# Mutating a nanobody against a SnoaL-like protein

The target is a SnoaL-like domain-containing protein from Actinomycetes.

Target sequence: MSANDPGDLHRLFIDAVNAHDLDAVMALFEPDPVGVDLDGNTLHGGAAMREFLGGFLSVTRRLEGQTRKVILAGDLALISSNWRAVIATPAGSSVTSEGTTAEVARRQADGTWRFLIDDPQFLHESVSEAKS

Starting nanobody, numbered sequentially rather than by an antibody scheme: QVQLVESGGGLVQPGRSLRLSCAASGYTSGFFIMAWYRQAPGKQRELVASILIGGITEYADSVKGRFTISRDNGKNTVYLQMNSLKPEDTAVYYCNVFKTDYWGQGTQVTVSS

Backbone model:
Amino acid sequence: MSANDPGDLHRLFIDAVNAHDLDAVMALFEPDPVGVDLDGNTLHGGAAMREFLGGFLSVTRRLEGQTRKVILAGDLALISSNWRAVIATPAGSSVTSEGTTAEVARRQADGTWRFLIDDPQFLHESVSEAKS
Amino acid sequence: QVQLVESGGGLVQPGRSLRLSCAASGYTSGFFIMAWYRQAPGKQRELVASILIGGITEYADSVKGRFTISRDNGKNTVYLQMNSLKPEDTAVYYCNVFKTDYWGQGTQVTVSS
């Protein structure tokens, strides 16, 4: 699946995460992206991003979100979305994790858009209490 | 290749403390959820404590208030501070990355007079 509009990237990402399809998630990124993990460490390249997103998929029961803002400048888009994930825990319960993103996406040669920069908690740590 | 190494076990008297470490290597992005389990002879492995990215923690009722799980940012090391140890805490302690087959070899904790 590919995005013809940069504003669709988060919907496609959410769909791919909820389908637990890591290859579909990674297809929304350029091959050599820069990301930020949920501890605030910078991730360089597709292998590091795949490791992070694979871990996220493995523990995420459900992801929801909505795009807040898209600002276009030629072949670049600045994107922000709010998200909420239900995360499975070892005790057999779940917790909610939330964030507000900042991403840069780029138009590809085929006219589709992919993320090249992704910071999922740009507004810094949004951690909810555990729910049973 | 992800590897987990536990350390810090030993023989101690009741009421004393130990600090266990679990060092993970081979990760580039860190882990989402790390857990400590323990297994006493003849018993099933049981959850002791877990820590998520973002600092949320969970504890088994039997250790709550005595054990503290913590994480060292940037080093992929998780600690279990075990205070007020009881004979019932005697077990092999294992660390695990939740939702993976990555387990350490374990470290023995023995609490005995």

All structures and binding effects here are computed predictions, not measurements.

Mutant 1. How do T28K and I53L affect binding strength? Prediction: it is about the same, so the starting design remains the parent. In CDR1, Lys28 keeps the backbone hydrogen bond to target Glu51 but trades threonine's side-chain bond for packing against target Ala48. In CDR2, Leu53 stays on target Asp39 and touches Phe52 instead of Leu38. The gains and losses may simply cancel.

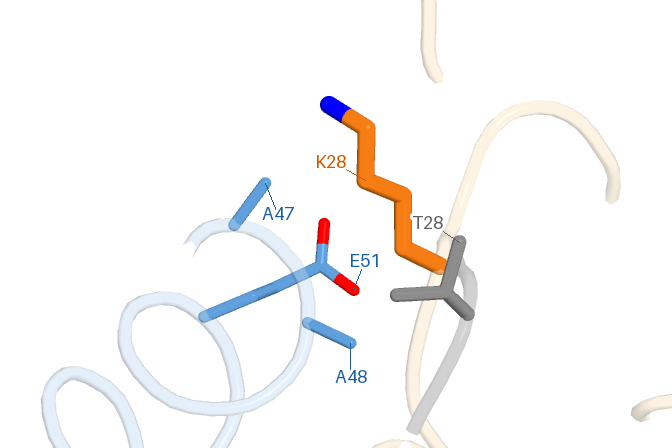
T28K near target Ala47, Ala48 and Glu51, with the old side chain gray, the new one orange and target residues blue. Here and below, any dashes link polar atoms that lie close in one sampled model; some don't hold up in repeat predictions, and the text doesn't count them.

Mutant 2. Do S50Y and F98L favor or disfavor binding? Prediction: they strongly disfavor it. In CDR3, Phe98 lies against target Ala88, Thr89 and Pro90, whereas leucine leaves that stretch and only grazes Ser58 and Val59. Tyr50 in CDR2 adds a contact with target Thr89, but binder Ser29 loses its hydrogen bonds to target Glu51, suggesting a disturbance that reaches CDR1.

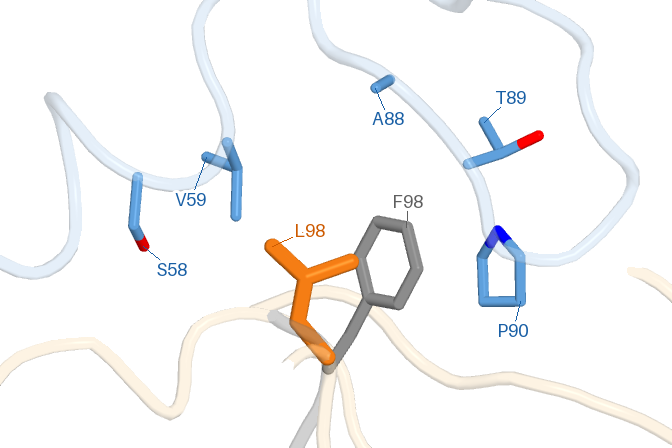
F98L with target Ser58, Val59, Ala88, Thr89 and Pro90.

Mutant 3. Good or bad for binding: F32K with A35L? Prediction: bad. Phe32 in CDR1 covers a hydrophobic patch made of target Leu38, Phe52, Gly55, Phe56 and Val59. Lysine finds no stable contact, although binder Phe31 takes over part of the patch, and Leu35 touches target Pro90 as alanine did. A charge facing a greasy surface is a plausible cause of the loss.

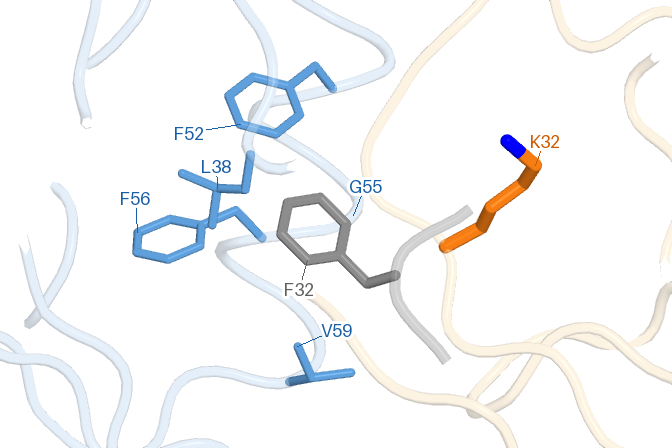
F32K with target Leu38, Phe52, Gly55, Phe56 and Val59.

Mutant 4. Would S50M, E58Q and F98L hurt the binder's grip? Prediction: yes, they would weaken it greatly. Glu58 in CDR2 hydrogen-bonds to target Thr89, Ser93 and the Ala91 backbone, and of these bonds glutamine keeps only the one to Thr89. Met50 shifts from target Pro90 to Thr89, while Leu98 again leaves that stretch. Together, the mutations appear to loosen the hold on the target's Pro90 loop.

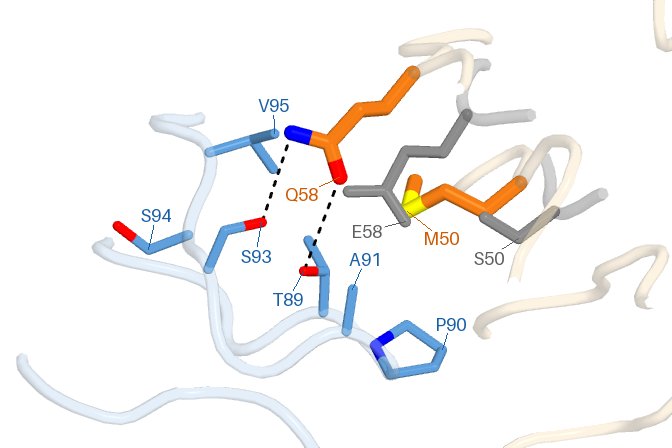
E58Q and S50M with target Thr89, Pro90, Ala91, Ser93 and Val95.

Mutant 5. Does the S50A and I56F mutant bind more tightly than the parent? Prediction: no, binding is essentially unchanged, and neither mutation is kept. Ala50 rests on target Pro90 as serine did, and binder Phe56 meets target Val95 as isoleucine did. The serine hydroxyl looks dispensable, and the added ring finds no new partner.

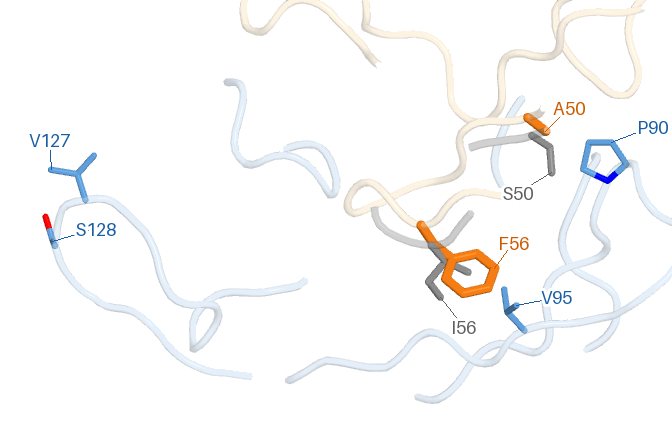
I56F and S50A with target Pro90, Val95, Val127 and Ser128.

Mutant 6. Do Y27H and A35Q make this a better binder? Prediction: no, a worse one. Tyr27 leans on target Glu51, which histidine hardly reaches, and binder Thr28 and Ser29 also lose hydrogen bonds to that glutamate. Gln35 still contacts target Pro90, but brings a polar amide to a nonpolar ring. New contacts from framework Asn73 to target Asp39 apparently do not compensate.

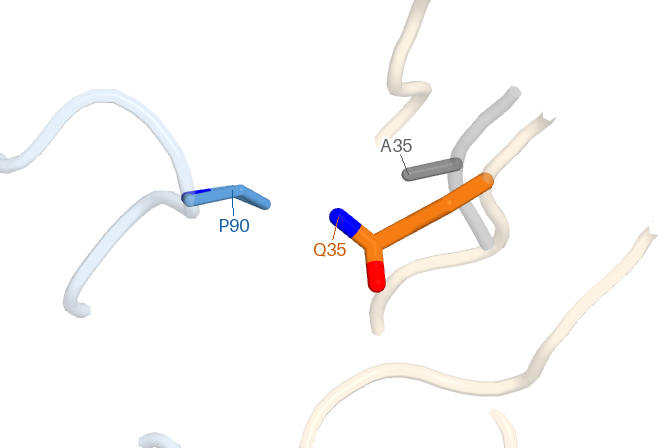
A35Q beside target Pro90.

Mutant 7. What is the impact of I56L and F98A on binding strength? Prediction: it decreases. Leu56 preserves the contact with target Val95. Ala98, however, only skims target Ser58 and Pro90, where phenylalanine covered Ala88 through Pro90, and binder Ala35 loses Pro90 too. Removing the ring with nothing to replace its packing seems the likelier cause, though neither mutation is tested alone.

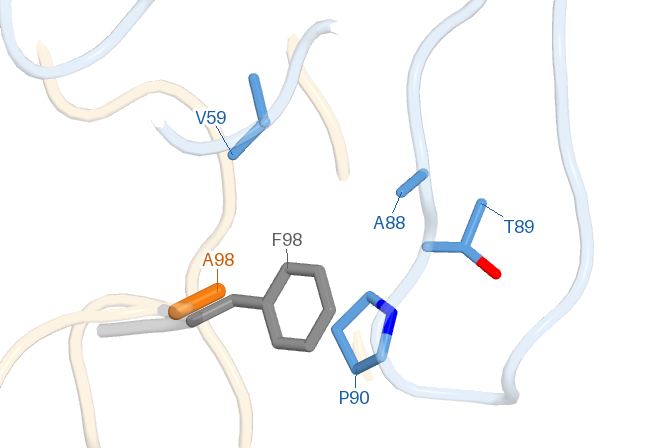
F98A with target Val59, Ala88, Thr89 and Pro90.

Mutant 8. Does pairing S29L with F32W favor or disfavor binding? Prediction: it does neither, and the parent stays. Leu29 gives up serine's hydrogen bonds to target Glu51 and the Phe52 backbone. Trp32 covers most of the hydrophobic patch and makes its own hydrogen bond to that backbone. The tryptophan may be offsetting a loss, so this result does not show that Ser29 is expendable.

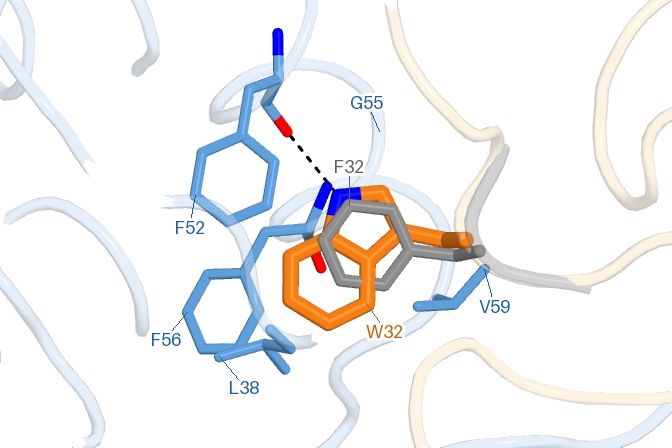
F32W with target Leu38, Phe52, Gly55, Phe56 and Val59.

Mutant 9. Are L52I and I53S good or bad for binding? Prediction: neither, so they are not carried forward. Binder Ile52 touches target Val95 more lightly than leucine did. Ser53 replaces packing against target Leu38 and Asp39 with a hydrogen bond to Asp39, and the binder's Gly54 backbone adds another. Polar contacts seem able to stand in for packing here.

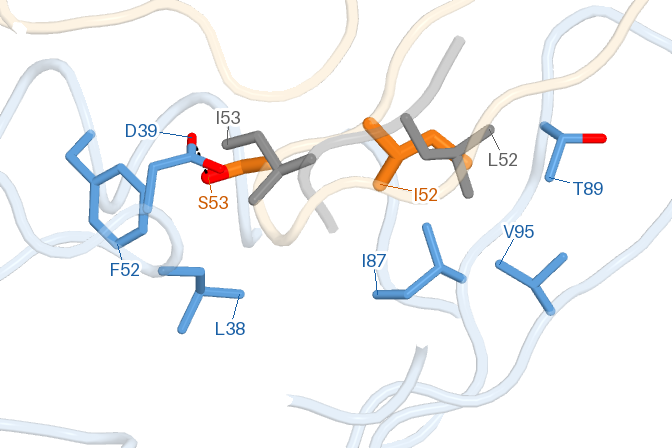
I53S and L52I with target Leu38, Asp39, Thr89 and Val95.

Mutant 10. Would T28R and F98W hurt the grip on the target? Prediction: no, binding should hold steady, leaving the parent in place. Trp98 keeps phenylalanine's contacts with target Ala88 through Pro90 and adds Val59, though binder Ala35 loses Pro90. Arg28 swaps a side-chain hydrogen bond for packing along target Ala47, Ala48 and Glu51. Both larger residues seem to fit without a net benefit.

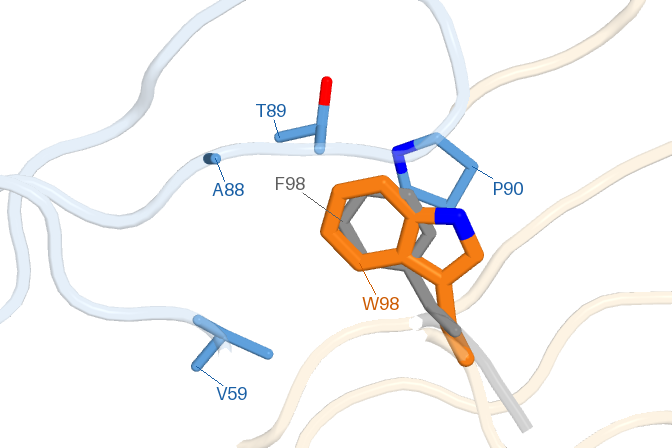
F98W with target Val59, Ala88, Thr89 and Pro90.

Mutant 11. With S50M and F98N, does the nanobody bind more tightly than the parent? Prediction: no, binding is weaker. Asn98 leaves target Ala88 through Pro90 for Ser58 and Val59, while binder Lys99 picks up Pro90. Met50 reaches target Thr89, and binder Glu58 loses its hydrogen bond there, perhaps through crowding. Binder Ser29 also loses a bond to target Glu51.

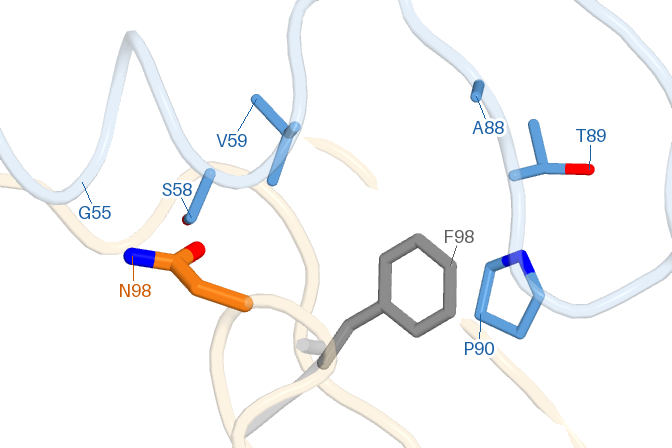
F98N with target Ser58, Val59, Ala88, Thr89 and Pro90.

Mutant 12. Do F98D and T100Q make a better binder? Prediction: yes, and this mutant becomes the parent. Asp98 sits against target Gly55 and Val59, and Gln100 brushes the same helix, where threonine had no stable contact. Binder Lys99 takes over the ring's former site, lying along target Thr89 and Pro90 and hydrogen-bonding to the Ala88 backbone. This fuller handover may explain why losing Phe98 is tolerated here, even though the salt bridge from framework Arg71 to target Asp39 also goes.

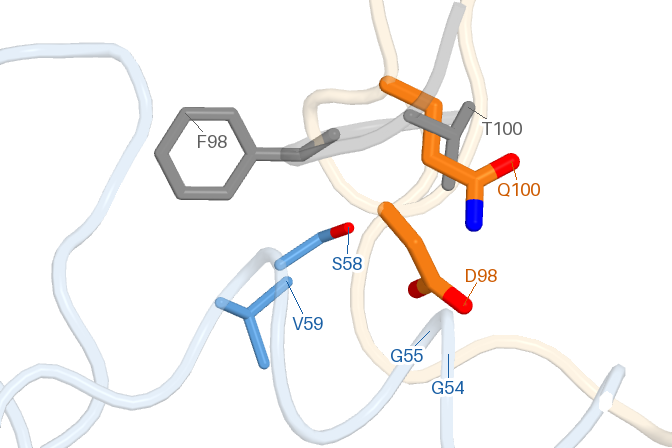
F98D and T100Q with target Gly54, Gly55, Ser58 and Val59, the old binder overlaid on the new pose.

Mutant 13. What do T28G and G30S do to binding strength? Prediction: it increases, and both are carried into the new parent. Ser30 keeps glycine's backbone hydrogen bond to target Asp37 and adds side-chain bonds to Asp39 and Asn41, polar partners well suited to a small hydroxyl. Gly28 retains only the backbone bond to target Glu51, but binder Tyr27 gains one of its own and settles against target Ala47 and Ala48. Glycine's flexibility may allow that adjustment.

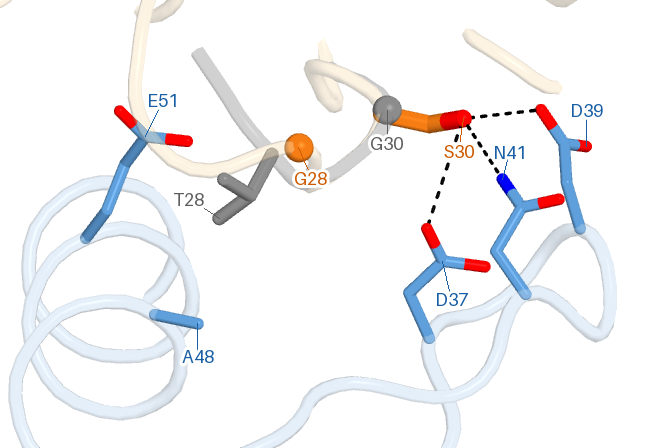
G30S and T28G with target Asp37, Asp39, Asn41, Ala48 and Glu51.

Mutant 14. Is binding favored or disfavored by S29L and D98N? Prediction: it is strongly disfavored. Ser29 nestles against target Leu43 and Phe52 while hydrogen-bonding to Glu51. Leucine holds none of these contacts, and binder Tyr27 and Gly28 lose their backbone bonds to Glu51 as well. Asn98 keeps target Gly55 but loses Val59. The loosening of CDR1 looks like the larger problem, though both mutations may contribute.

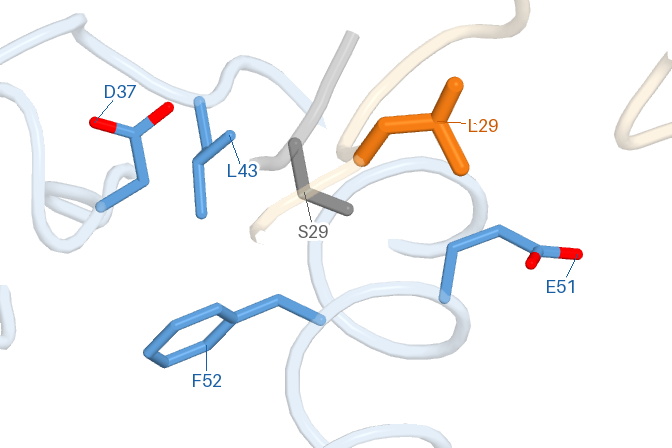
S29L with target Asp37, Leu43, Glu51 and Phe52.

Mutant 15. Good or bad for binding: F32I, I53L and I56M together? Prediction: good, and all three join the parent. Ile32 stays on target Leu38, Phe56 and Val59 but no longer reaches Phe52 or Gly55. Binder Leu53 and Met56 keep their predecessors' partners. At target Glu51, binder Phe31 gains a contact and Gly28 loses its backbone bond. These contacts do not readily explain the improvement.

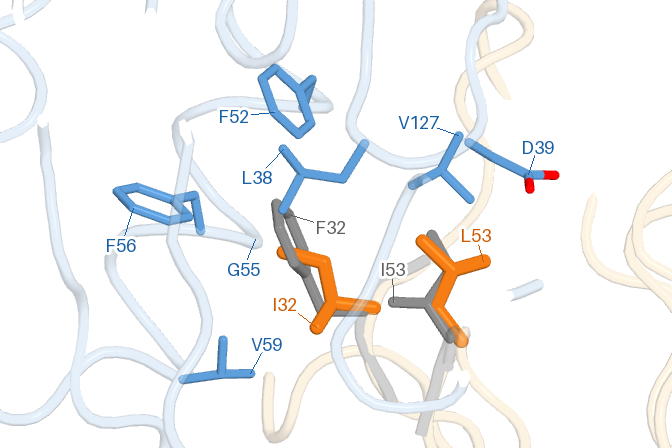
F32I and I53L with target Leu38, Asp39, Phe52, Phe56 and Val59.

Mutant 16. Would S29L and G54Y loosen the binder's grip? Prediction: yes, severely. Leu29 again forfeits serine's packing and hydrogen bonds, making only glancing contact with target Glu51. In CDR2, Tyr54 adds a bond to the target's Leu38 backbone, where glycine had no steady partner. Meanwhile binder Ser30 loses its bonds to target Asp39 and Asn41, gaining one to Asp37. Either bulky residue could be upsetting this polar network.

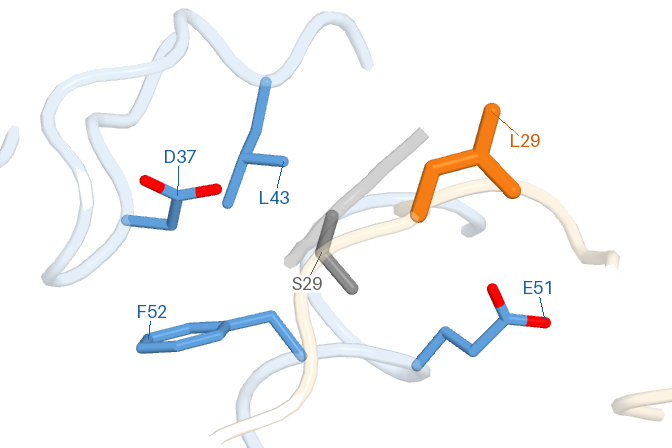
S29L beside target Asp37, Leu43, Glu51 and Phe52.

Mutant 17. Does the Y27F and E58R mutant bind more tightly than the parent? Prediction: no, binding is far weaker. In the parent, Tyr27 lies against target Ala47, Ala48 and Glu51, and binder Glu58 hydrogen-bonds to target Thr89 and Ser93. The mutant cannot be placed reliably on the target, so its contacts are unknown. Arginine's side chain cannot accept hydrogen bonds as glutamate does, which is a possible cause, but the missing tyrosine hydroxyl may matter too.

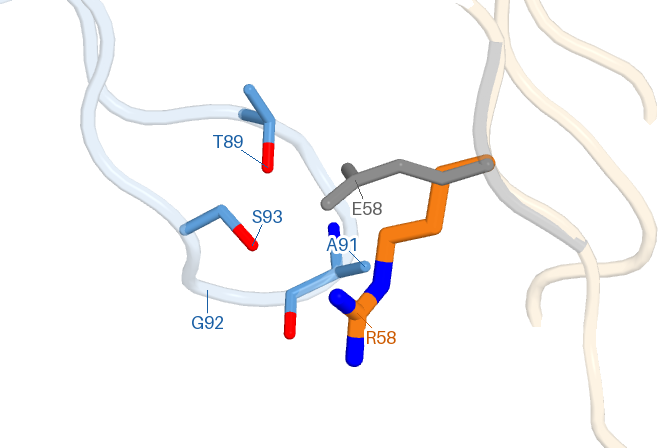
E58R with target Thr89, Ala91, Gly92 and Ser93, the mutant overlaid on the parent's pose.

The best design overall is mutant 15, which carries T28G, G30S, F32I, I53L, I56M, F98D and T100Q. It is predicted to bind far better than the starting nanobody, and its interface is modelled with confidence.

Final sequence: QVQLVESGGGLVQPGRSLRLSCAASGYGSSFIIMAWYRQAPGKQRELVASILLGGMTEYADSVKGRFTISRDNGKNTVYLQMNSLKPEDTAVYYCNVDKQDYWGQGTQVTVSS

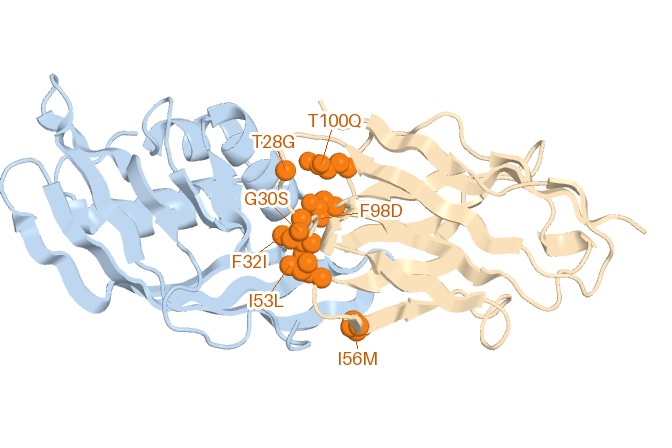
The final complex, with the target pale blue, the binder pale orange and side chains that differ from the start as orange spheres.

What does this target want from a binder? In CDR1, the predictions favor small polar residues at positions 29 and 30: Ser29 bonds to target Glu51, and Ser30 to target Asp37, Asp39 and Asn41, with binder Tyr27 lying along the helix. Position 32 suits a hydrophobic side chain facing target Leu38, Phe56 and Val59, and it need not be aromatic.

In CDR2, they favor a small residue at position 50 against target Pro90, and glutamate at 58 to accept hydrogen bonds from target Thr89 and Ser93. Positions 53 and 56 are more forgiving, with several hydrophobic residues at 56 all reaching target Val95. CDR3 does best when it covers target Ala88 through Pro90, either with an aromatic residue at 98 or, in the preferred arrangement, with Lys99 while Asp98 and Gln100 face the helix.

The predictions argue against lysine at 32, bulk at 35 or 50, replacing Glu58, and removing the ring at 98 without a neighbor fully taking its place. Leucine at 29 is also risky, being tolerated only alongside Trp32. Because every mutant combines mutations, these preferences are inferences, but they point to a binder that keeps its CDR1 hydrogen bonds, covers the hydrophobic patch and holds the target's Pro90 loop.